Scientist: The target is a DUF6891 domain-containing protein from Nocardia, with this sequence: MDDVGVWDTRVADTDCDRLVRVFAALRGRQVAALHSAGQEMSQGLAEVDELLAGAPEFIGYCFYHRDDVERAIAGGGLYIAFGPRDPEVEETEGPAIGRIVVEELTKAGLTTSWDGTFEQRILIESFHWNQTF

The starting design is a 77-residue minibinder: MSEEERERRLEARLREFLRRVERNRPELYELLEEASRTRDPEEKARLIERAEVEHGIQPRSIIKLIIALIRLRRRRQ

Predicted starting complex, target first:
């Protein structure tokens, strides 16, 4: 179909494109990764809880909510929430989930800032949001 | 490990986190301190939301940090 002349076949490797691949890879590592989950944190956590209830294979989760997207659009970077399946162990088991998330983000070429604790969400620095969800 | 030992370890971790925040992130520290002193539930909720959205602190951790901050303040008195 697209046979006339040379057209740029490079899919723009945008930060959103990278994040889609990261979230798919995270699911393959038993981390339930949700795009644009809820408007704010309580709604995002509710969406995570609903997903986890039907998916016992996941050991943890990550997501960003729509207010996080607005922050990224404003130039502040994109925060990623994360945690283990069981909230009672989030301070002790959460960092292991966070390390998996950072590992996949880094492999995808996204620059991250994170102090290694559950208390602090992972920041994807200088994230350029170029999609509508 | 006993329940009491787990609680001591958590409190120590939270105090260390607060010390780093006080040194390095004065806007976040001031926000947490204000939230700890605020009695109006709706105003406290707004301050908690700001800590989460603007500074990226996980919401259940904000509550624990506020409690740890109250305890730290009492020890300094």
């Amino acid at each position: 179909m697209d046979d006339v002349g040379v057209w740029d076949t490079r899919v723009a490797d945008t930060d959103c494109d990278r994040l889609v691949r990261v979230f798919a890879a995270l699911r393959g590592r038993q981390v339930a990764a949700l795009h644009s989950a809820g408007q704010e944190m309580s709604q995002g956590l509710a969406e995570v809880d609903e997903l986890l209830a039907g998916a016992p294979e996941f050991i943890g989760y990550c997501f960003y909510h729509r207010d996080d997207v607005e922050r990224a659009i404003a130039g502040g970077g994109l925060y990623i929430a994360f945690g283990p399946r069981d909230p009672e162990v989030e301070e002790t088991e959460g960092p292991a989930i966070g390390r998996i998330v950072v590992e996949e983000l880094t492999k995808a070429g996204l620059t991250t800032s994170w102090d290694g604790t559950f208390e602090q969400r992972i920041l994807i620095e200088s994230f350029h949001w170029n999609q509508t969800f | 490990m006993s329940e009491e030992e787990r609680e001591r370890r958590l409190e120590a971790r939270l105090r260390e986190f607060l010390r780093r925040v006080e040194r390095n992130r004065p806007e976040l520290y001031e926000l947490l301190e204000e939230a700890s002193r605020t009695r109006d539930p709706e105003e406290k909720a707004r301050l908690i939301e700001r800590a989460e959205v603007e500074h990226g602190i996980q919401p259940r951790s904000i509550i624990k940090l506020i409690i740890a901050l109250i305890r730290l303040r009492r020890r300094r008195q």

Where do they meet?

Colleague: The site includes the target's helical residues M41, D68, E90 and E91, the strand residues Y79 and F82, and a loop running from D115 to R121. The binder faces it with helices 1, 3 and 4 and the loop joining the last two. All structures and binding outcomes here are computed, not measured. Each round is compared with the reference, the best design so far.

Scientist: What does R20Q/E52D do?

Colleague: It is predicted to be tolerated, with no real change, and the reference stays. In helix 1, R20 only grazes target D115 and T117, so Q20 has little to lose. In helix 3, E52 lies against target M41, hydrogen-bonds to H65 and forms a salt bridge with R121, despite nearby D68. D52 keeps all that, losing only a backbone hydrogen bond to R121, so a shorter acid seems to suffice.

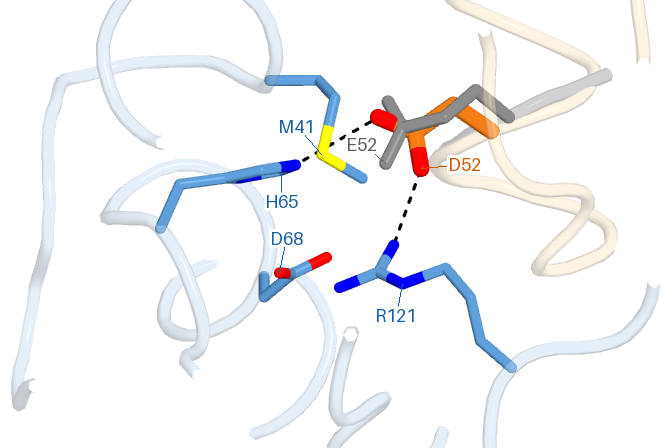
E52D beside target M41, H65, D68 and R121, with the old side chain gray, the new one orange and target residues blue. Each close-up shows one of several predicted models, with close polar atoms joined by dashes; some don't hold up in repeat predictions, and the text doesn't count them.

Scientist: And K44F/E52K, both in helix 3?

Colleague: That pair is predicted to be severely damaging and is dropped. Position 44 makes no lasting target contact either way. K52 keeps the backbone bond to target R121 but loses the salt bridge and the contacts with M41 and H65. Backbone bonds from binder E54 and H55 to target R71 and Y79 also go. A positive charge beside R121 is the likely problem, though F44 could affect the fold.

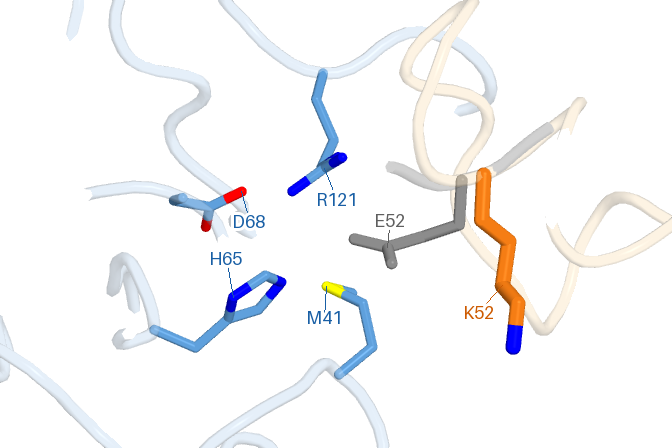
E52K with target M41, H65, D68 and R121.

Scientist: How does R20E/G56S fare?

Colleague: It is computed to be highly unfavorable, and no reliable binding arrangement emerges. In the reference, G56 sits in the loop after helix 3 and hydrogen-bonds through its backbone to target Q120 and R121. Glycine can adopt backbone angles that serine finds difficult, which may matter here. E20 also brings an acid near target D115, so either mutation could contribute.

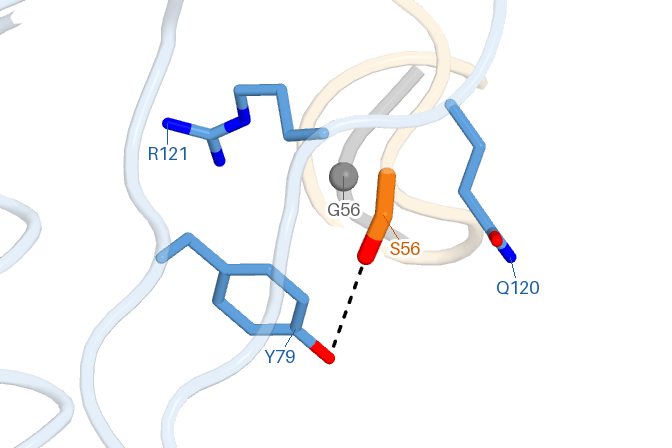
G56S near target Y79, Q120 and R121.

Scientist: What about E52F/S61N?

Colleague: The prediction is a strong destabilization of the complex, with the binder's placement left uncertain. Phenylalanine cannot reproduce the polar bonds of E52 to target H65 and R121. In helix 4, the small S61 rests against target E119, where asparagine might be crowded. Both explanations are inferences, with no dependable new contacts to check.

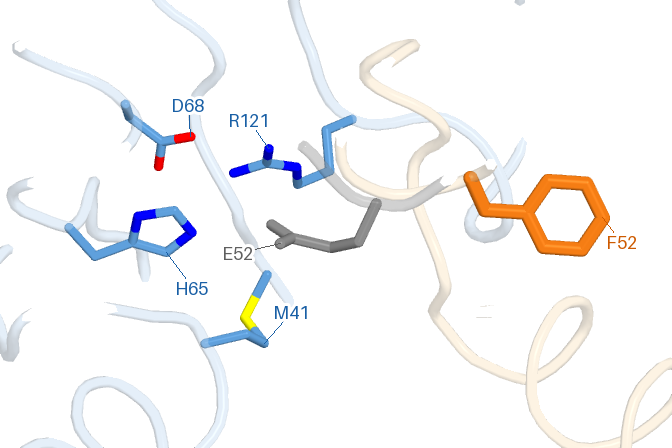
E52F laid onto the earlier design's pose, with target M41, H65, D68 and R121.

Scientist: What happens with F17P/K64R?

Colleague: Together they are predicted to be very damaging. F17 in helix 1 presses against target E119, whereas P17 hardly reaches it, and binder L10, R13 and L14 lose their packing too. Proline probably distorts the helix. In helix 4, K64 forms a salt bridge with target E91 and R64 adds E90, while binder R20 newly pairs with E119. Those gains don't rescue the variant.

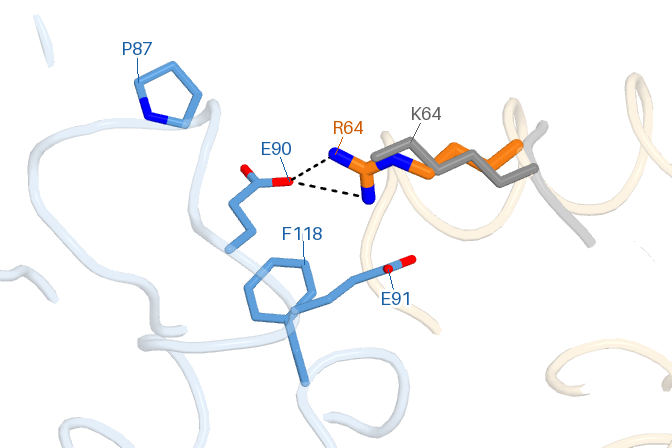
K64R among target P87, E90, E91 and F118.

Scientist: How does R20K/Q58Y compare?

Colleague: It is computed to be unfavorable, so the reference stands. K20 loses only a faint contact. Q58, in the loop before helix 4, hydrogen-bonds to the backbone of target F82 and F118 and lies against F118 and R121. Y58 keeps the backbone pairing with target E119, contacts L45 and F118, and bonds to Y61, but gives up the bonds to F82 and F118. The glutamine amide appears better matched to those backbone groups.

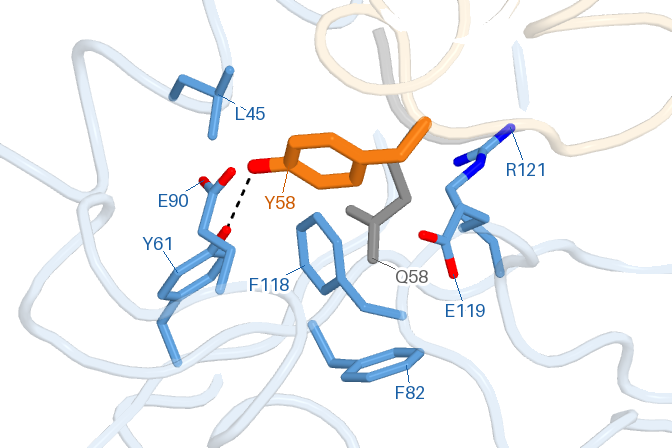
Q58Y surrounded by target L45, Y61, F82, F118, E119 and R121.

Scientist: What comes of R13L/E52K?

Colleague: It is predicted to destabilize the complex greatly. R13 in helix 1 lies against target E91 and pairs with E119, while L13 merely brushes E91 and T92. K52 again retains only its backbone bond to target R121, and binder R25 and E54 lose their bonds to target Q120 and R71. Seeing K52 fare so poorly with different partners strengthens the suspicion against it.

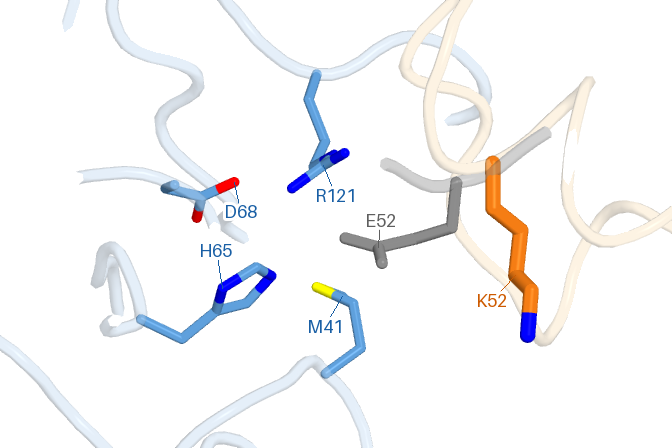
E52K facing target M41, H65, D68 and R121.

Scientist: And L10F/E49V?

Colleague: This combination is predicted to be damaging and isn't kept. In helix 1, F10 sits against target E91 just as L10 does. In helix 3, V49 removes an acid close to target D67, which ought to ease repulsion. The contacts don't explain the result, although valine's weaker preference for helices might play a part.

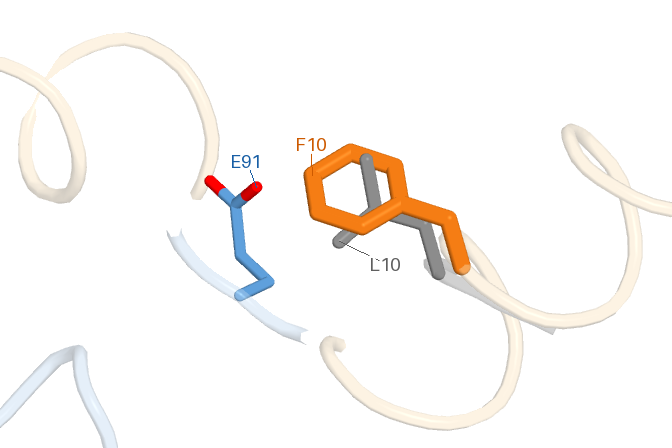
L10F next to target E91.

Scientist: What about I57K/Q58H, neighbors in the loop?

Colleague: The computed effect is strongly unfavorable. K57, like I57, only skims target E119 and Q120. H58 contacts target M41, F118 and E119 and keeps the backbone pairing, but loses glutamine's bonds to F82 and F118. Binder L10, R13 and L14 also lose their packing, and E49 comes near target E40, a like charge. The altered loop may shift the whole binder.

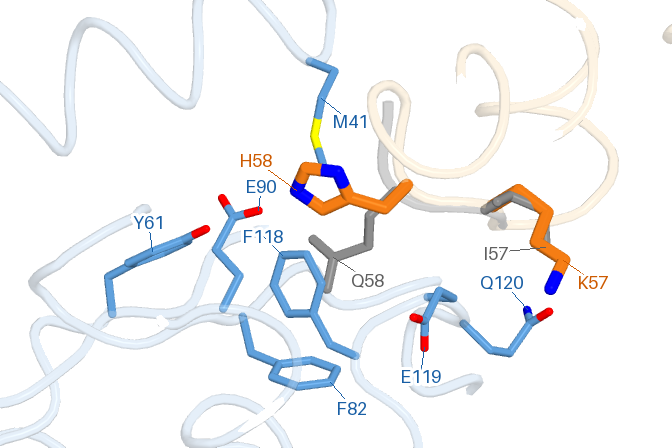
Q58H and I57K with target M41, F82, F118, E119 and Q120.

Scientist: How does R13K/E52F turn out?

Colleague: Heavy damage is predicted, and the binder has no trustworthy position on the target. K13 preserves the charge with which R13 meets target E119, while F52 removes the acid facing target R121. As this also happens with E52F/S61N, the phenylalanine is the likelier cause.

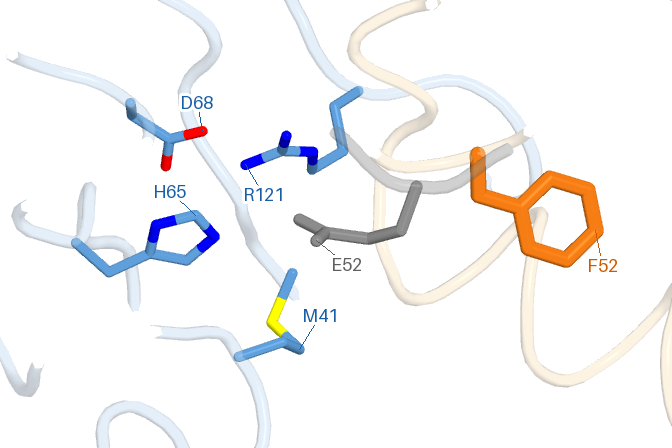
E52F overlaid on the earlier design's pose, near target M41, H65, D68 and R121.

Scientist: What is the result for R13N/E54Y?

Colleague: It is predicted to be tolerated, about level with the reference, which stays. N13 gives up arginine's contacts with target E91 and E119. In helix 3, E54 bonds to target R71 through its backbone, whereas Y54 only lightly touches R71 and Y79. Those interactions seem dispensable, which also points toward K52 in the R13L/E52K result.

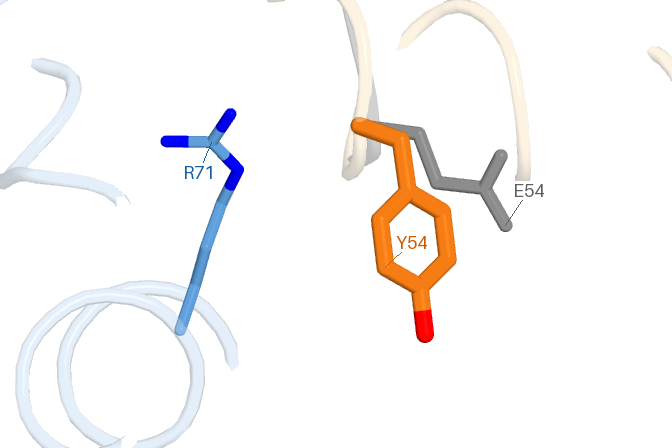
E54Y beside target R71.

Scientist: And L10N/K64R?

Colleague: This pair is predicted to stabilize the complex and becomes the reference. N10 only grazes target E91 and T92, where leucine lay against E91. R64, however, rests against target E90 and E91 and forms salt bridges with both, while lysine reached only E91. Arginine's broad charged group plausibly suits adjacent acids, and proline may have masked that benefit earlier. A polar residue at position 10 could help too.

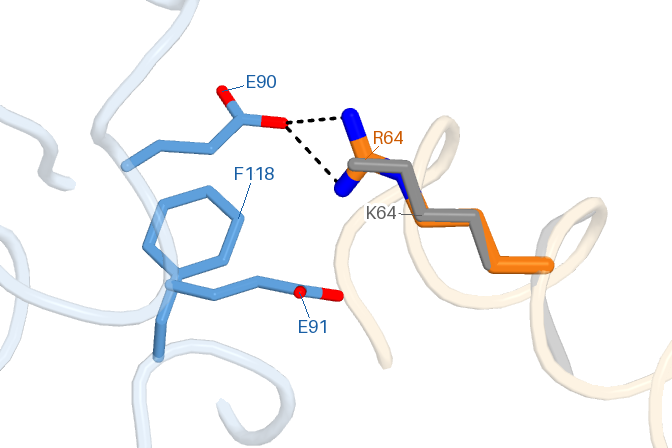
K64R with target E90, E91 and F118.

Scientist: On that reference, what does F17K/I57R do?

Colleague: It is computed to be very unfavorable and is discarded. K17 stays against target E119 and gains salt bridges to E91 and E119. R57 improves on isoleucine's faint contacts, lying against target E119 and bonding to Q120. Yet binder L14 loses its contact with E119, and E52 its salt bridge to target R121. Charges replacing two hydrophobic residues may unsettle the binder's own packing.

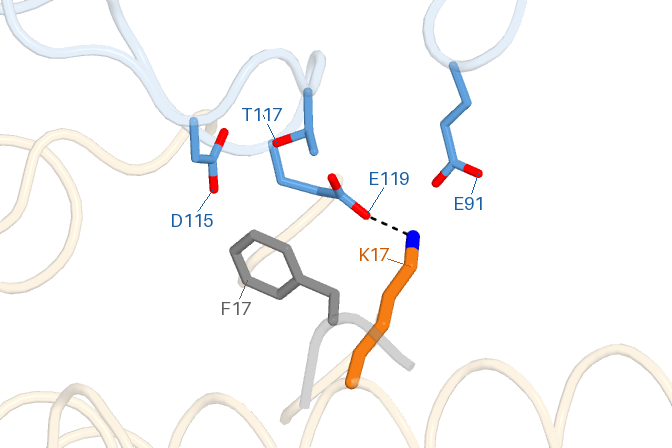
F17K near target E91, D115, T117 and E119.

Scientist: What about F17L/R64N?

Colleague: A large destabilization of the complex is predicted. L17 still meets target E119, but N64 trades arginine's packing and salt bridges at target E90 and E91 for a hydrogen bond to E91. A short neutral side chain probably serves this acidic patch poorly, though losing the aromatic ring at 17 may also cost something.

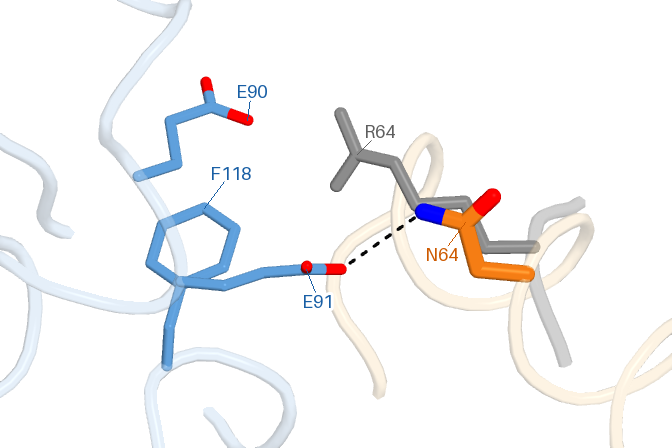
R64N opposite target E90, E91 and F118.

Scientist: How does E54S/R60Y do?

Colleague: It is predicted to be highly damaging. S54 preserves the backbone bond to target R71. R60, in helix 4, lies along target E90 and forms a salt bridge with it, whereas Y60 scarcely touches L45 and E90. Binder Q58 gains packing against target E119, but the lost charge pair probably matters more.

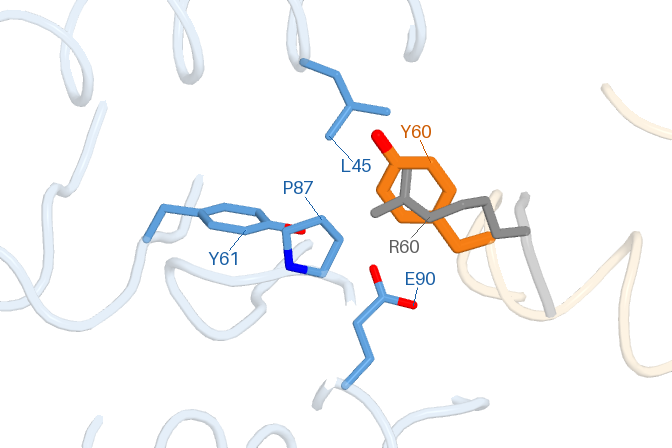
R60Y with target L45, Y61, P87 and E90.

Scientist: And R25Q/H55Y?

Colleague: The pair is computed to be unfavorable and is set aside. R25, in the loop after helix 1, hydrogen-bonds to target Q120, which the shorter Q25 fails to do. At the end of helix 3, Y55 keeps histidine's backbone bonds to target Y79 and Q120. Losing arginine's reach is the visible cost, although the larger ring could contribute.

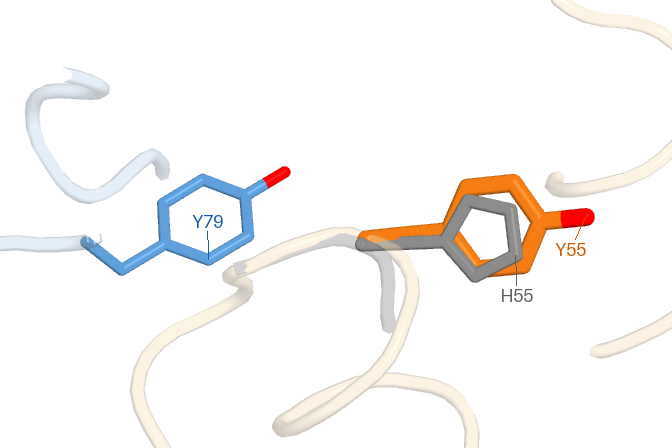
H55Y next to target Y79.

Scientist: What does R13K/I57L give?

Colleague: It is predicted to be advantageous and becomes the new reference. In the previous one, R13 only brushes target E91 and T92, whereas K13 hydrogen-bonds to the backbone of E91. L57 settles against target Q120, which isoleucine hardly reached. Binder F17 adds packing with target T117, and Q58 with E119, while R64 loses its packing with E91. These conservative mutations seem to refine the fit, but their shares can't be separated.

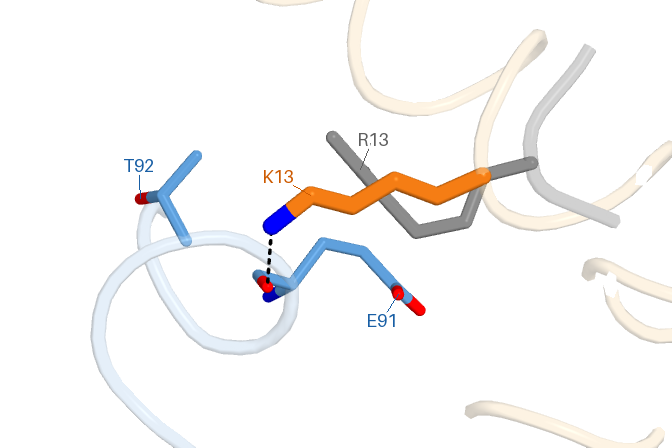
R13K beside target E91 and T92.

Scientist: What about Q58Y/R60A?

Colleague: It is predicted to destabilize the complex severely, leaving no credible binding mode, so it is dropped. It removes both the glutamine that bonds to the backbone of target F82 and F118 and the arginine that pairs with E90. Each position has also been changed in other unfavorable variants, so the losses plausibly compound.

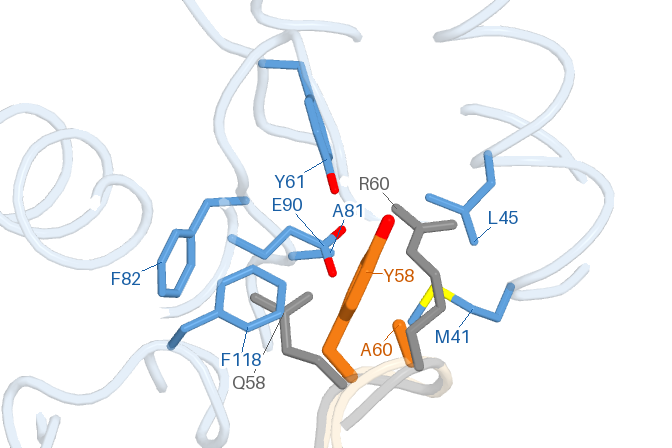
Q58Y and R60A laid onto the earlier design's pose, with target M41, L45, Y61, F82, E90 and F118.

Scientist: Which design is best overall?

Colleague: The one carrying L10N/R13K/I57L/K64R. It is predicted to bind better than the start, with a confidently modelled interface, in which N10 does lie against target E91. Its sequence is: MSEEERERRNEAKLREFLRRVERNRPELYELLEEASRTRDPEEKARLIERAEVEHGLQPRSIIRLIIALIRLRRRRQ

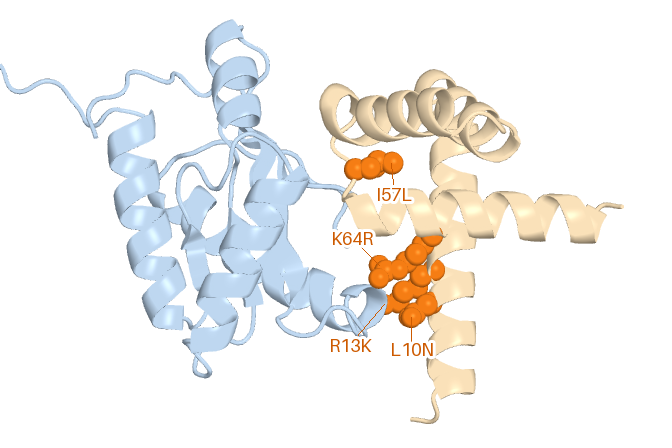
The whole final complex, with the target pale blue, the binder pale orange and side chains that differ from the start as orange spheres.

Scientist: So what does this target want from a binder?

Colleague: The predictions favor a binder loop that follows the backbone of target F118 to R121, with glycine at 56, leucine at 57 and glutamine at 58 to reach the backbone of F82 and F118. On one side, they favor an acid at binder 52, glutamate or aspartate, facing target H65 and R121. On the other, they favor arginines at binder 60 and 64 for target E90 and E91. Support comes from binder L14, F17 and the small S61 against target E119, and from R25 bonding to Q120. Binder positions 13 and 54 look more forgiving, with lysine at 13 in the best design.

Mutations come in pairs, so individual roles remain inferences. Still, the predictions argue against lysine or phenylalanine at 52, rings at 58, neutral residues at 60 or 64, proline in helix 1, and positive charges at 17 or 57, even when these add salt bridges.